# Nanobody mutations against a putative gamma-glutamylcyclotransferase

The target is a putative gamma-glutamylcyclotransferase from Desulforhopalus sp. IMCC35007.

Target sequence: MPNSYDMMQAMELLTSPLKFYFFPMTMSNLFTYGSLMCADIMYQVSGQQPIHQAAYLDDYFCSQMHDETYPGIAPSDGNRVKGVLYLNLDHLALSRLDSFEGEYYERKEVSVLTESCGQVLAMAYIIKPQFRHLMTGTPWNYEQFLHTGKRQFEMNYLGFTRI

Starting nanobody, numbered sequentially along the chain: QVQLVESGGGLVQAGGSLRLSCAASGYISSIYQIGWFRQAPGKEREGVAAMSWNGSQTLYADSVKGRFTISRDKGKNTVYLQMDSLKPEDTATYYCAAGTSPESYAAYEQWGQGTQVTVSS

Backbone model:
Amino acid sequence: MPNSYDMMQAMELLTSPLKFYFFPMTMSNLFTYGSLMCADIMYQVSGQQPIHQAAYLDDYFCSQMHDETYPGIAPSDGNRVKGVLYLNLDHLALSRLDSFEGEYYERKEVSVLTESCGQVLAMAYIIKPQFRHLMTGTPWNYEQFLHTGKRQFEMNYLGFTRI
Amino acid sequence: QVQLVESGGGLVQAGGSLRLSCAASGYISSIYQIGWFRQAPGKEREGVAAMSWNGSQTLYADSVKGRFTISRDKGKNTVYLQMDSLKPEDTATYYCAAGTSPESYAAYEQWGQGTQVTVSS
Repeated sequence: MPNSYDMMQAMELLTSPLKFYFFPMTMSNLFTYGSLMCADIMYQVSGQQPIHQAAYLDDYFCSQMHDETYPGIAPSDGNRVKGVLYLNLDHLALSRLDSFEGEYYERKEVSVLTESCGQVLAMAYIIKPQFRHLMTGTPWNYEQFLHTGKRQFEMNYLGFTRI
Repeated sequence: QVQLVESGGGLVQAGGSLRLSCAASGYISSIYQIGWFRQAPGKEREGVAAMSWNGSQTLYADSVKGRFTISRDKGKNTVYLQMDSLKPEDTATYYCAAGTSPESYAAYEQWGQGTQVTVSS
């Protein structure tokens, strides 16, 4: 059974003289601050091996999430999130990442500071306002994630993808 | 565990061309990205060009787009930087660097010793 999304895309390709208008695969940068900072996890989730570098997102706070090994960010004046900026992700990679991140997050444009290029526009997954009560307020610890949480996270991801 | 050796630098007149090479050896399977960086005297080191190890992505600094090309022979562990239409402001020590630690904030952990490029006006 063809879904409406697939059929709509096919019709637009066949009938529109402005094919680039709908289907230019826009390349997007993505700022990450949790499990996706690990380039091996990024590859497993997105299917891309994007080029990356360190970056900072000002006026956000990276918090532990209740009962989760992964973090969330939300606006917070005067705070700064250290993370990894991935460059030039295509539409398919972003679609996979949207599915991976799930219902708590929305992908929004932010400006991040890089060491080499100053401020760079990127997308980031930010906790939706209605779910911000799930943020504990305790700073998330990437080093602790690497030590204990990454193995559990990889097990959950591999179990999910082994269907 | 990965070693990088640059070659191909030298003195060239403005408008000329050079091709830099970066030979990678050791635990090559750990490389996920590789790039060229440069540092002129009194300036901070800057990225010039980068590519994913599988070749699916390339990136260039705005100052070199259309003049420089990064490439890799998939059958060899050598990365190239073709530099055309060279300008005096391209004068710098050029470094090859590889990312090998997927968990590190530092995107490039393994560095070569550098090769000098001097562009005379």

All structures and binding effects here are computed, not measured.

## Variant 1

Q: Binder Ser52, in CDR2, rests against target Gln49. What does S52F do?

A: Predicted affinity decreases sharply, and the binder cannot be placed reliably. A phenyl ring probably needs more room than this site offers.

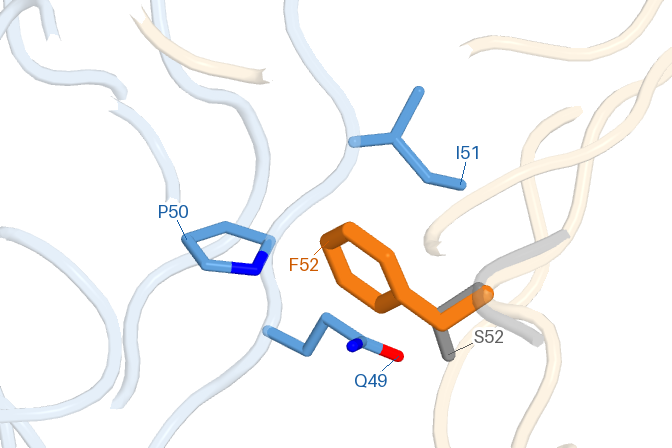
S52F overlaid on the earlier pose, with the old side chain gray, the new one orange, and target Gln49, Pro50 and Ile51 blue. Each close-up shows one of several predicted models, with close polar atoms joined by dashes; the text goes by what most predictions agree on, which may be fewer bonds.

## Variant 2

Q: Binder Tyr105, in CDR3, lies against target Met37, Lys82, Gly83 and Tyr142. How does Y105N fare?

A: It scores far below the incumbent, still the starting design. No dependable binding mode emerges, suggesting that a small polar amide suits this largely nonpolar patch poorly.

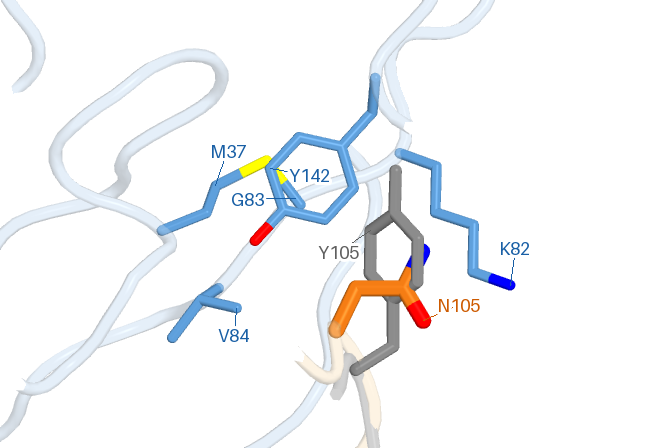
Y105N with target Met37, Lys82, Gly83, Val84 and Tyr142.

## Variant 3

Q: What if Y105V puts valine against that same patch?

A: The mutation is predicted to be neutral and is not kept. Valine contacts target Met37, Val84 and Tyr142. Set beside the asparagine result, this implies that hydrophobic packing matters more than aromaticity.

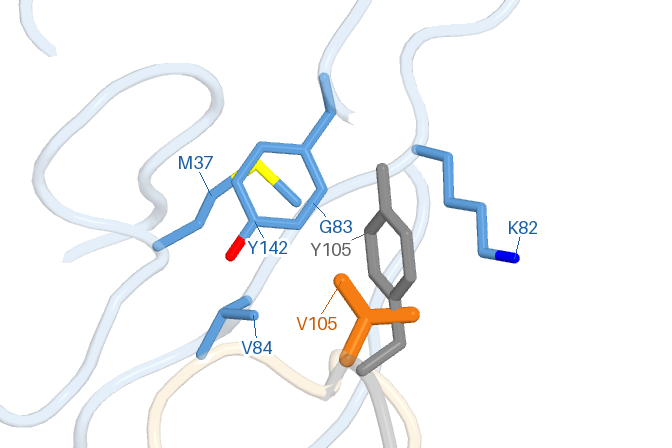
Y105V with target Met37, Lys82, Gly83, Val84 and Tyr142.

## Variant 4

Q: Binder Gln57, in CDR2, touches target Pro50 and Asn88 and hydrogen-bonds to the backbones of Ile51 and Asn88. What follows from Q57Y?

A: The variant is a much poorer predicted binder, with no trustworthy pose. A rigid ring probably cannot reproduce the bonds made by glutamine's flexible amide.

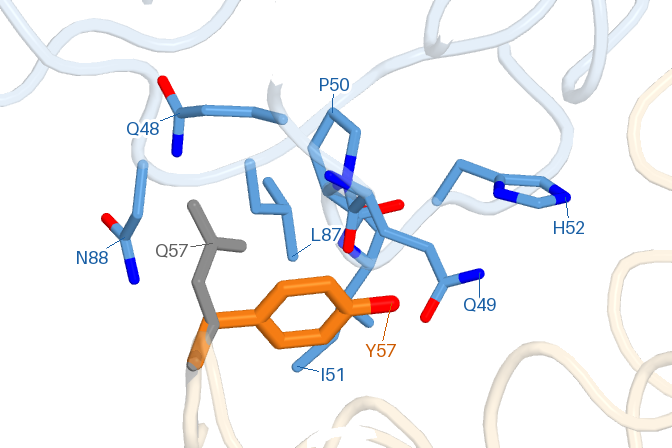
Q57Y overlaid on the earlier pose, near target Pro50, Ile51 and Asn88.

## Variant 5

Q: Binder Leu59, in CDR2, leans on target Leu87. What is the effect of L59A?

A: Predicted affinity is about unchanged, and the incumbent stays. Alanine only grazes target Ile51, Leu87 and Asn88, while binder Tyr32 and Trp53 lose contacts with target Gln49. Leucine's bulk appears dispensable.

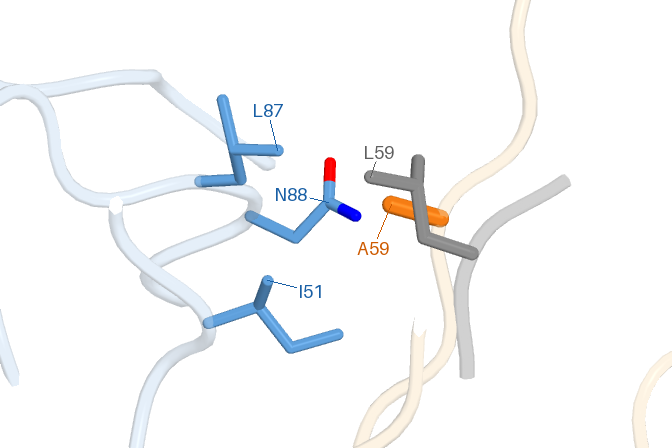
L59A with target Ile51, Leu87 and Asn88.

## Variant 6

Q: Binder Ala106, in CDR3, has no lasting target contact. How does A106G compare?

A: It scores above the incumbent and replaces it. Glycine merely brushes target His52, but binder Tyr105 gains a backbone-to-backbone hydrogen bond with target Ala54. Glycine's flexibility may let the loop settle against that strand.

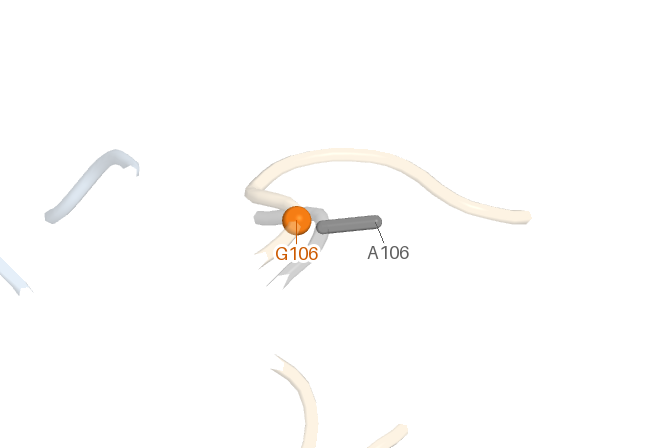
A106G, with no target residue close enough to draw.

## Variant 7

Q: Binder Asn54, in CDR2, packs against target Gln49 and hydrogen-bonds to it through its own backbone. What does N54S do?

A: Predicted affinity decreases. Serine keeps only a glancing contact with Gln49, and the bond disappears. A longer side chain may help position this stretch of backbone.

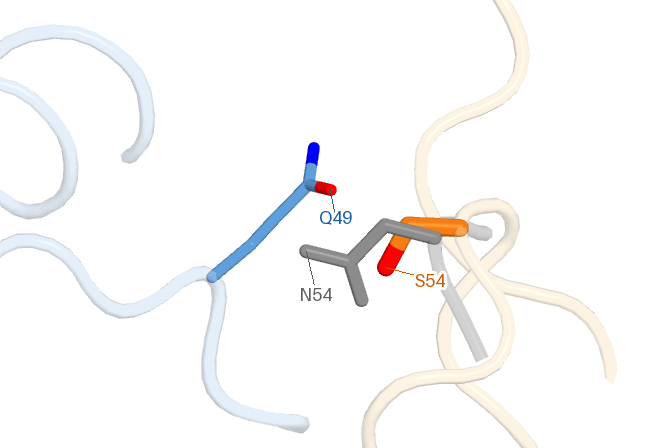
N54S with target Gln49.

## Variant 8

Q: Binder Tyr108, in CDR3, only skims target Ile51. What happens with Y108S?

A: The mutation is predicted to be strongly deleterious, leaving no reliable pose. So faint a contact does not explain this; perhaps the ring supports the shape of CDR3.

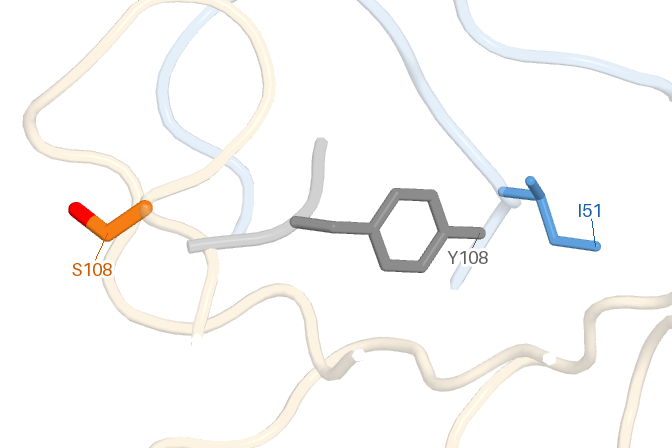
Y108S overlaid on the earlier pose, near target Ile51.

## Variant 9

Q: Binder Asn54 bonds to target Gln49, binder Pro102 meets target Ala39 and Asp40, and binder Tyr105 covers the patch around target Met37. How do N54S, P102G and Y105D fare together?

A: They score far below the incumbent, and the binder's placement becomes uncertain. Aspartate on a nonpolar patch and a loosened loop could both add to the cost of N54S, but their shares cannot be separated.

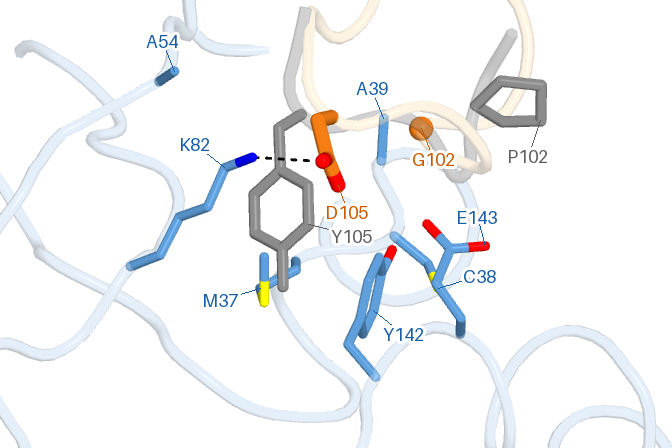
Y105D and P102G with target Met37, Ala39, Ala54, Lys82 and Tyr142.

## Variant 10

Q: Binder Ala107, in CDR3, sits against target Gln53. What comes of A107D?

A: The variant is a better predicted binder and becomes the incumbent. Aspartate keeps that contact and hydrogen-bonds to the backbone of target Ala54, a plausible source of the gain. The pose also shifts: binder Tyr32 engages target Pro50 and His52, binder Gln33 loses a bond to target His52, and binder Pro102 loses its bond to target Ala39 and its contact with Asp40.

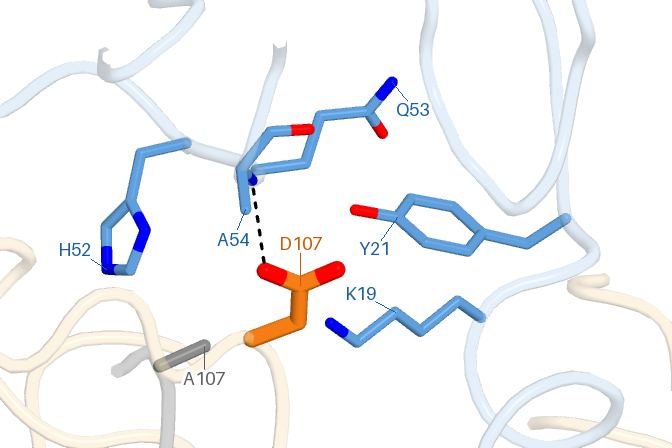
A107D with target His52, Gln53 and Ala54.

## Variant 11

Q: Binder Ser56 grazes target Gln49, binder Gln57 bonds to the backbones of target Ile51, Leu87 and Asn88, and binder Leu59 contacts those three and target Phe22. What do S56A, Q57M and L59R do to this CDR2 surface?

A: Predicted affinity decreases greatly, with no convincing pose. Methionine cannot make glutamine's hydrogen bonds, and arginine brings charge to a mostly nonpolar surface. Either could contribute, though no mutation is isolated.

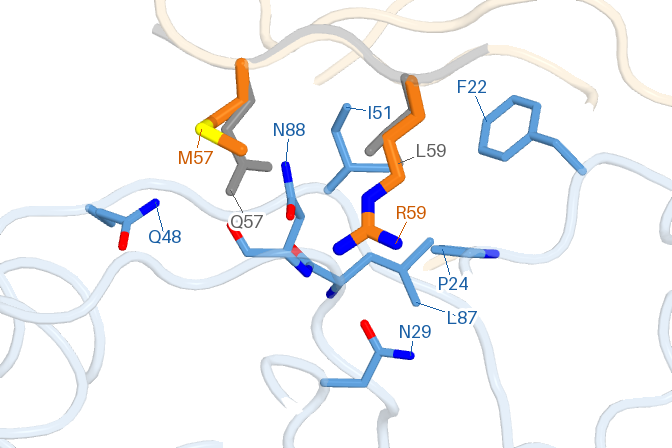
Q57M and L59R overlaid on the earlier pose, near target Phe22, Ile51, Leu87 and Asn88.

## Variant 12

Q: Binder Ser104, in CDR3, makes no consistent target contact. How does S104V fare?

A: It scores far below the incumbent. Valine brushes target Met37 and the pose moves: binder Tyr32 leaves target Pro50 and His52, while binder Gln33, Trp53 and Asn54 gain hydrogen bonds. These exchanges give no clear explanation; a beta-branched residue may strain the loop.

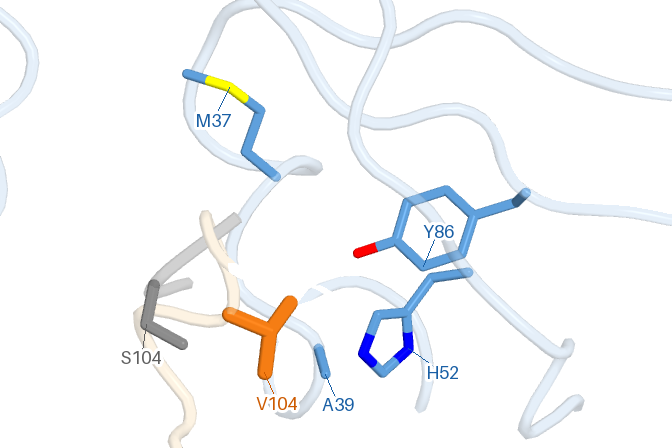
S104V with target Met37, Ala39, His52 and Tyr86.

## Variant 13

Q: Binder Ile28 (CDR1) has no stable target contact, binder Ala50 (CDR2) touches target Phe22, and binder Ser101 (CDR3) skims target Ala39 and His52. What results from I28T, A50V and S101V?

A: Predicted affinity increases, and all three are carried forward. Only Val50 makes steady contact, against target Ile51. The pose shifts, with binder Tyr32 trading target Pro50 and His52 for Asp40, and binder Gln33 and Asn54 bonding to target His52 and Gln49 respectively. Valine against isoleucine is a plausible hydrophobic gain, but the credit belongs to the set.

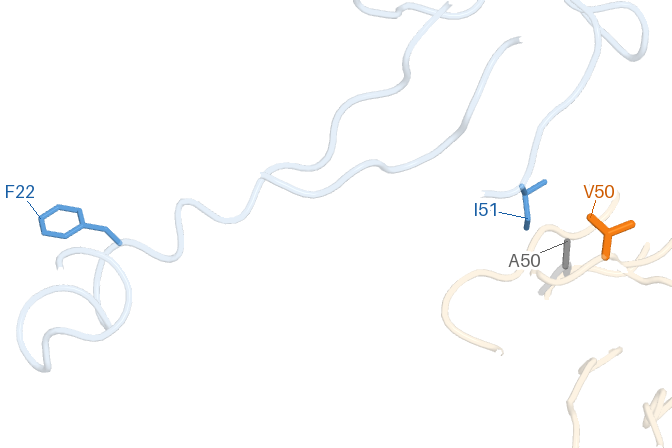
A50V with target Phe22 and Ile51.

## Variant 14

Q: Binder Ile34 (CDR1) lacks steady target contact, binder Thr58 (CDR2) grazes target Ile51, and binder Ser104 now grazes target Met37 and Val84. How do I34M, T58A and S104V compare?

A: They give a much poorer predicted binder. Met34 and Ala58 leave their sites' contacts unchanged, while Val104 lightly touches target Tyr142, Glu143 and Leu146. Binder Pro102 loses its hold on target Ala39 and Asp40. S104V is a suspect, given variant 12, but the others may contribute.

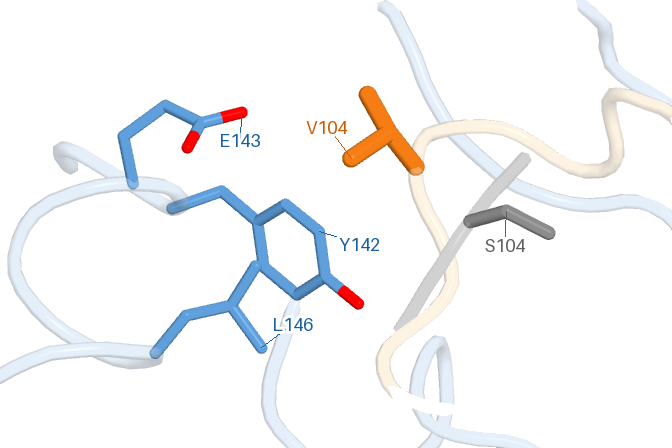
S104V with target Tyr142, Glu143 and Leu146.

## Variant 15

Q: What does S104V do alone in this incumbent, where the serine brushes target Met37 and Val84?

A: It is again predicted to be strongly deleterious. Valine finds no lasting contact, and binder Tyr105 stops packing against target Ala54. The mutation suffices for a large loss, possibly by distorting CDR3.

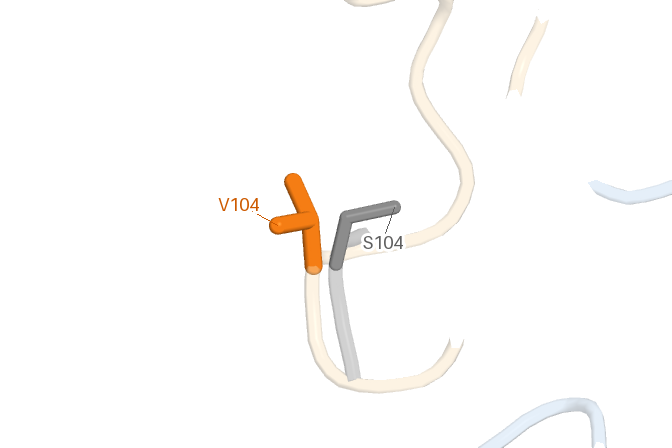
S104V, with no target residue close enough to draw.

## Variant 16

Q: Binder Asn54 bonds to target Gln49, binder Leu59 skims target Ile51 and Leu87, and binder Gly106 skims target His52 and Gln53. What follows from N54K, L59F and G106D?

A: The variant scores far below the incumbent. Lys54 keeps the backbone bond and packs against target Gln49, Phe59 makes only faint contacts, and Asp106 has no steady ones. Binder Asp107 regains target Gln53 and Ala54, but binder Tyr105 loses its bond to target Ala54 and its packing there and on Val84. Removing glycine may unseat that tyrosine, though G106D is not isolated.

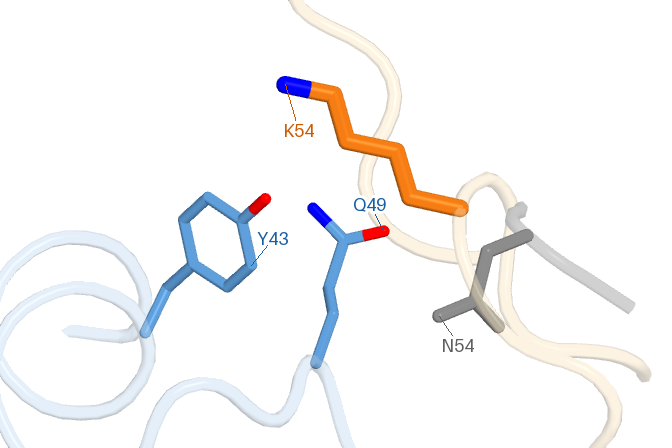
N54K with target Tyr43 and Gln49.

## Variant 17

Q: Binder Tyr32, in CDR1, lies against target Ala39, Asp40 and Gln49. What does Y32F do?

A: It scores about level with the incumbent, which is retained. Phenylalanine keeps target Ala39 and Asp40 but loses Gln49, which gains a bond with the backbone of binder Trp53. The hydroxyl seems unnecessary in this pose.

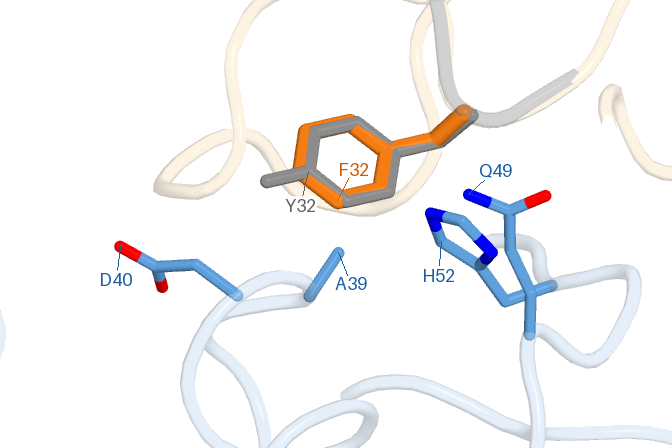
Y32F with target Ala39, Asp40, Gln49 and His52.

## The best design and what this target wants

Variant 13, carrying I28T, A50V, S101V, A106G and A107D, is best overall. It is a far better predicted binder than the start, with a confidently modelled interface.

Final sequence: QVQLVESGGGLVQAGGSLRLSCAASGYTSSIYQIGWFRQAPGKEREGVAVMSWNGSQTLYADSVKGRFTISRDKGKNTVYLQMDSLKPEDTATYYCAAGTVPESYGDYEQWGQGTQVTVSS

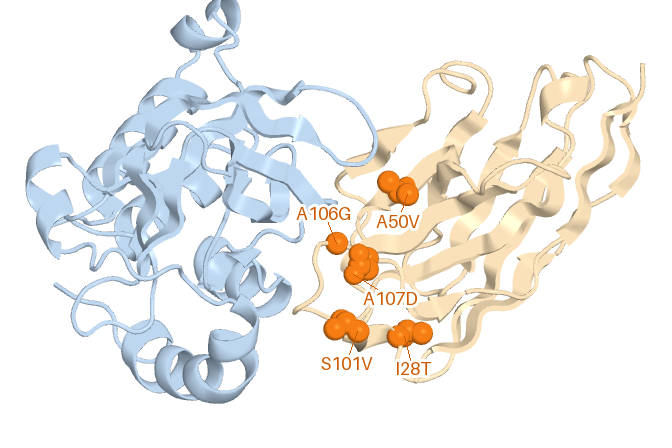
The final complex, with the target pale blue, the binder pale orange and the mutated side chains as orange spheres.

In CDR3, the predictions favor a hydrophobic residue at binder position 105, tyrosine or valine, against target Met37, Val84 and Tyr142. They prefer glycine at 106 and aspartate at 107, although the aspartate's contacts do not persist in the final model. Binder Pro102 meets target Ala39 and Asp40, and binder Glu103 forms a salt bridge with target Lys150 despite lying near the like-charged Asp40; neither binder residue is tested alone.

Along target Gln49 to His52, the models favor hydrogen bonds from binder Gln33, Gln57 and the Asn54 backbone, with nonpolar Val50 against target Ile51. Either tyrosine or phenylalanine serves at binder position 32, and position 59 tolerates alanine.

The predictions disfavor bulky rings at binder positions 52 and 57, serine at 54 or 108, valine at 104, and a small polar residue at 105. Positions with little target contact deserve care too, probably because they shape the loop that binds.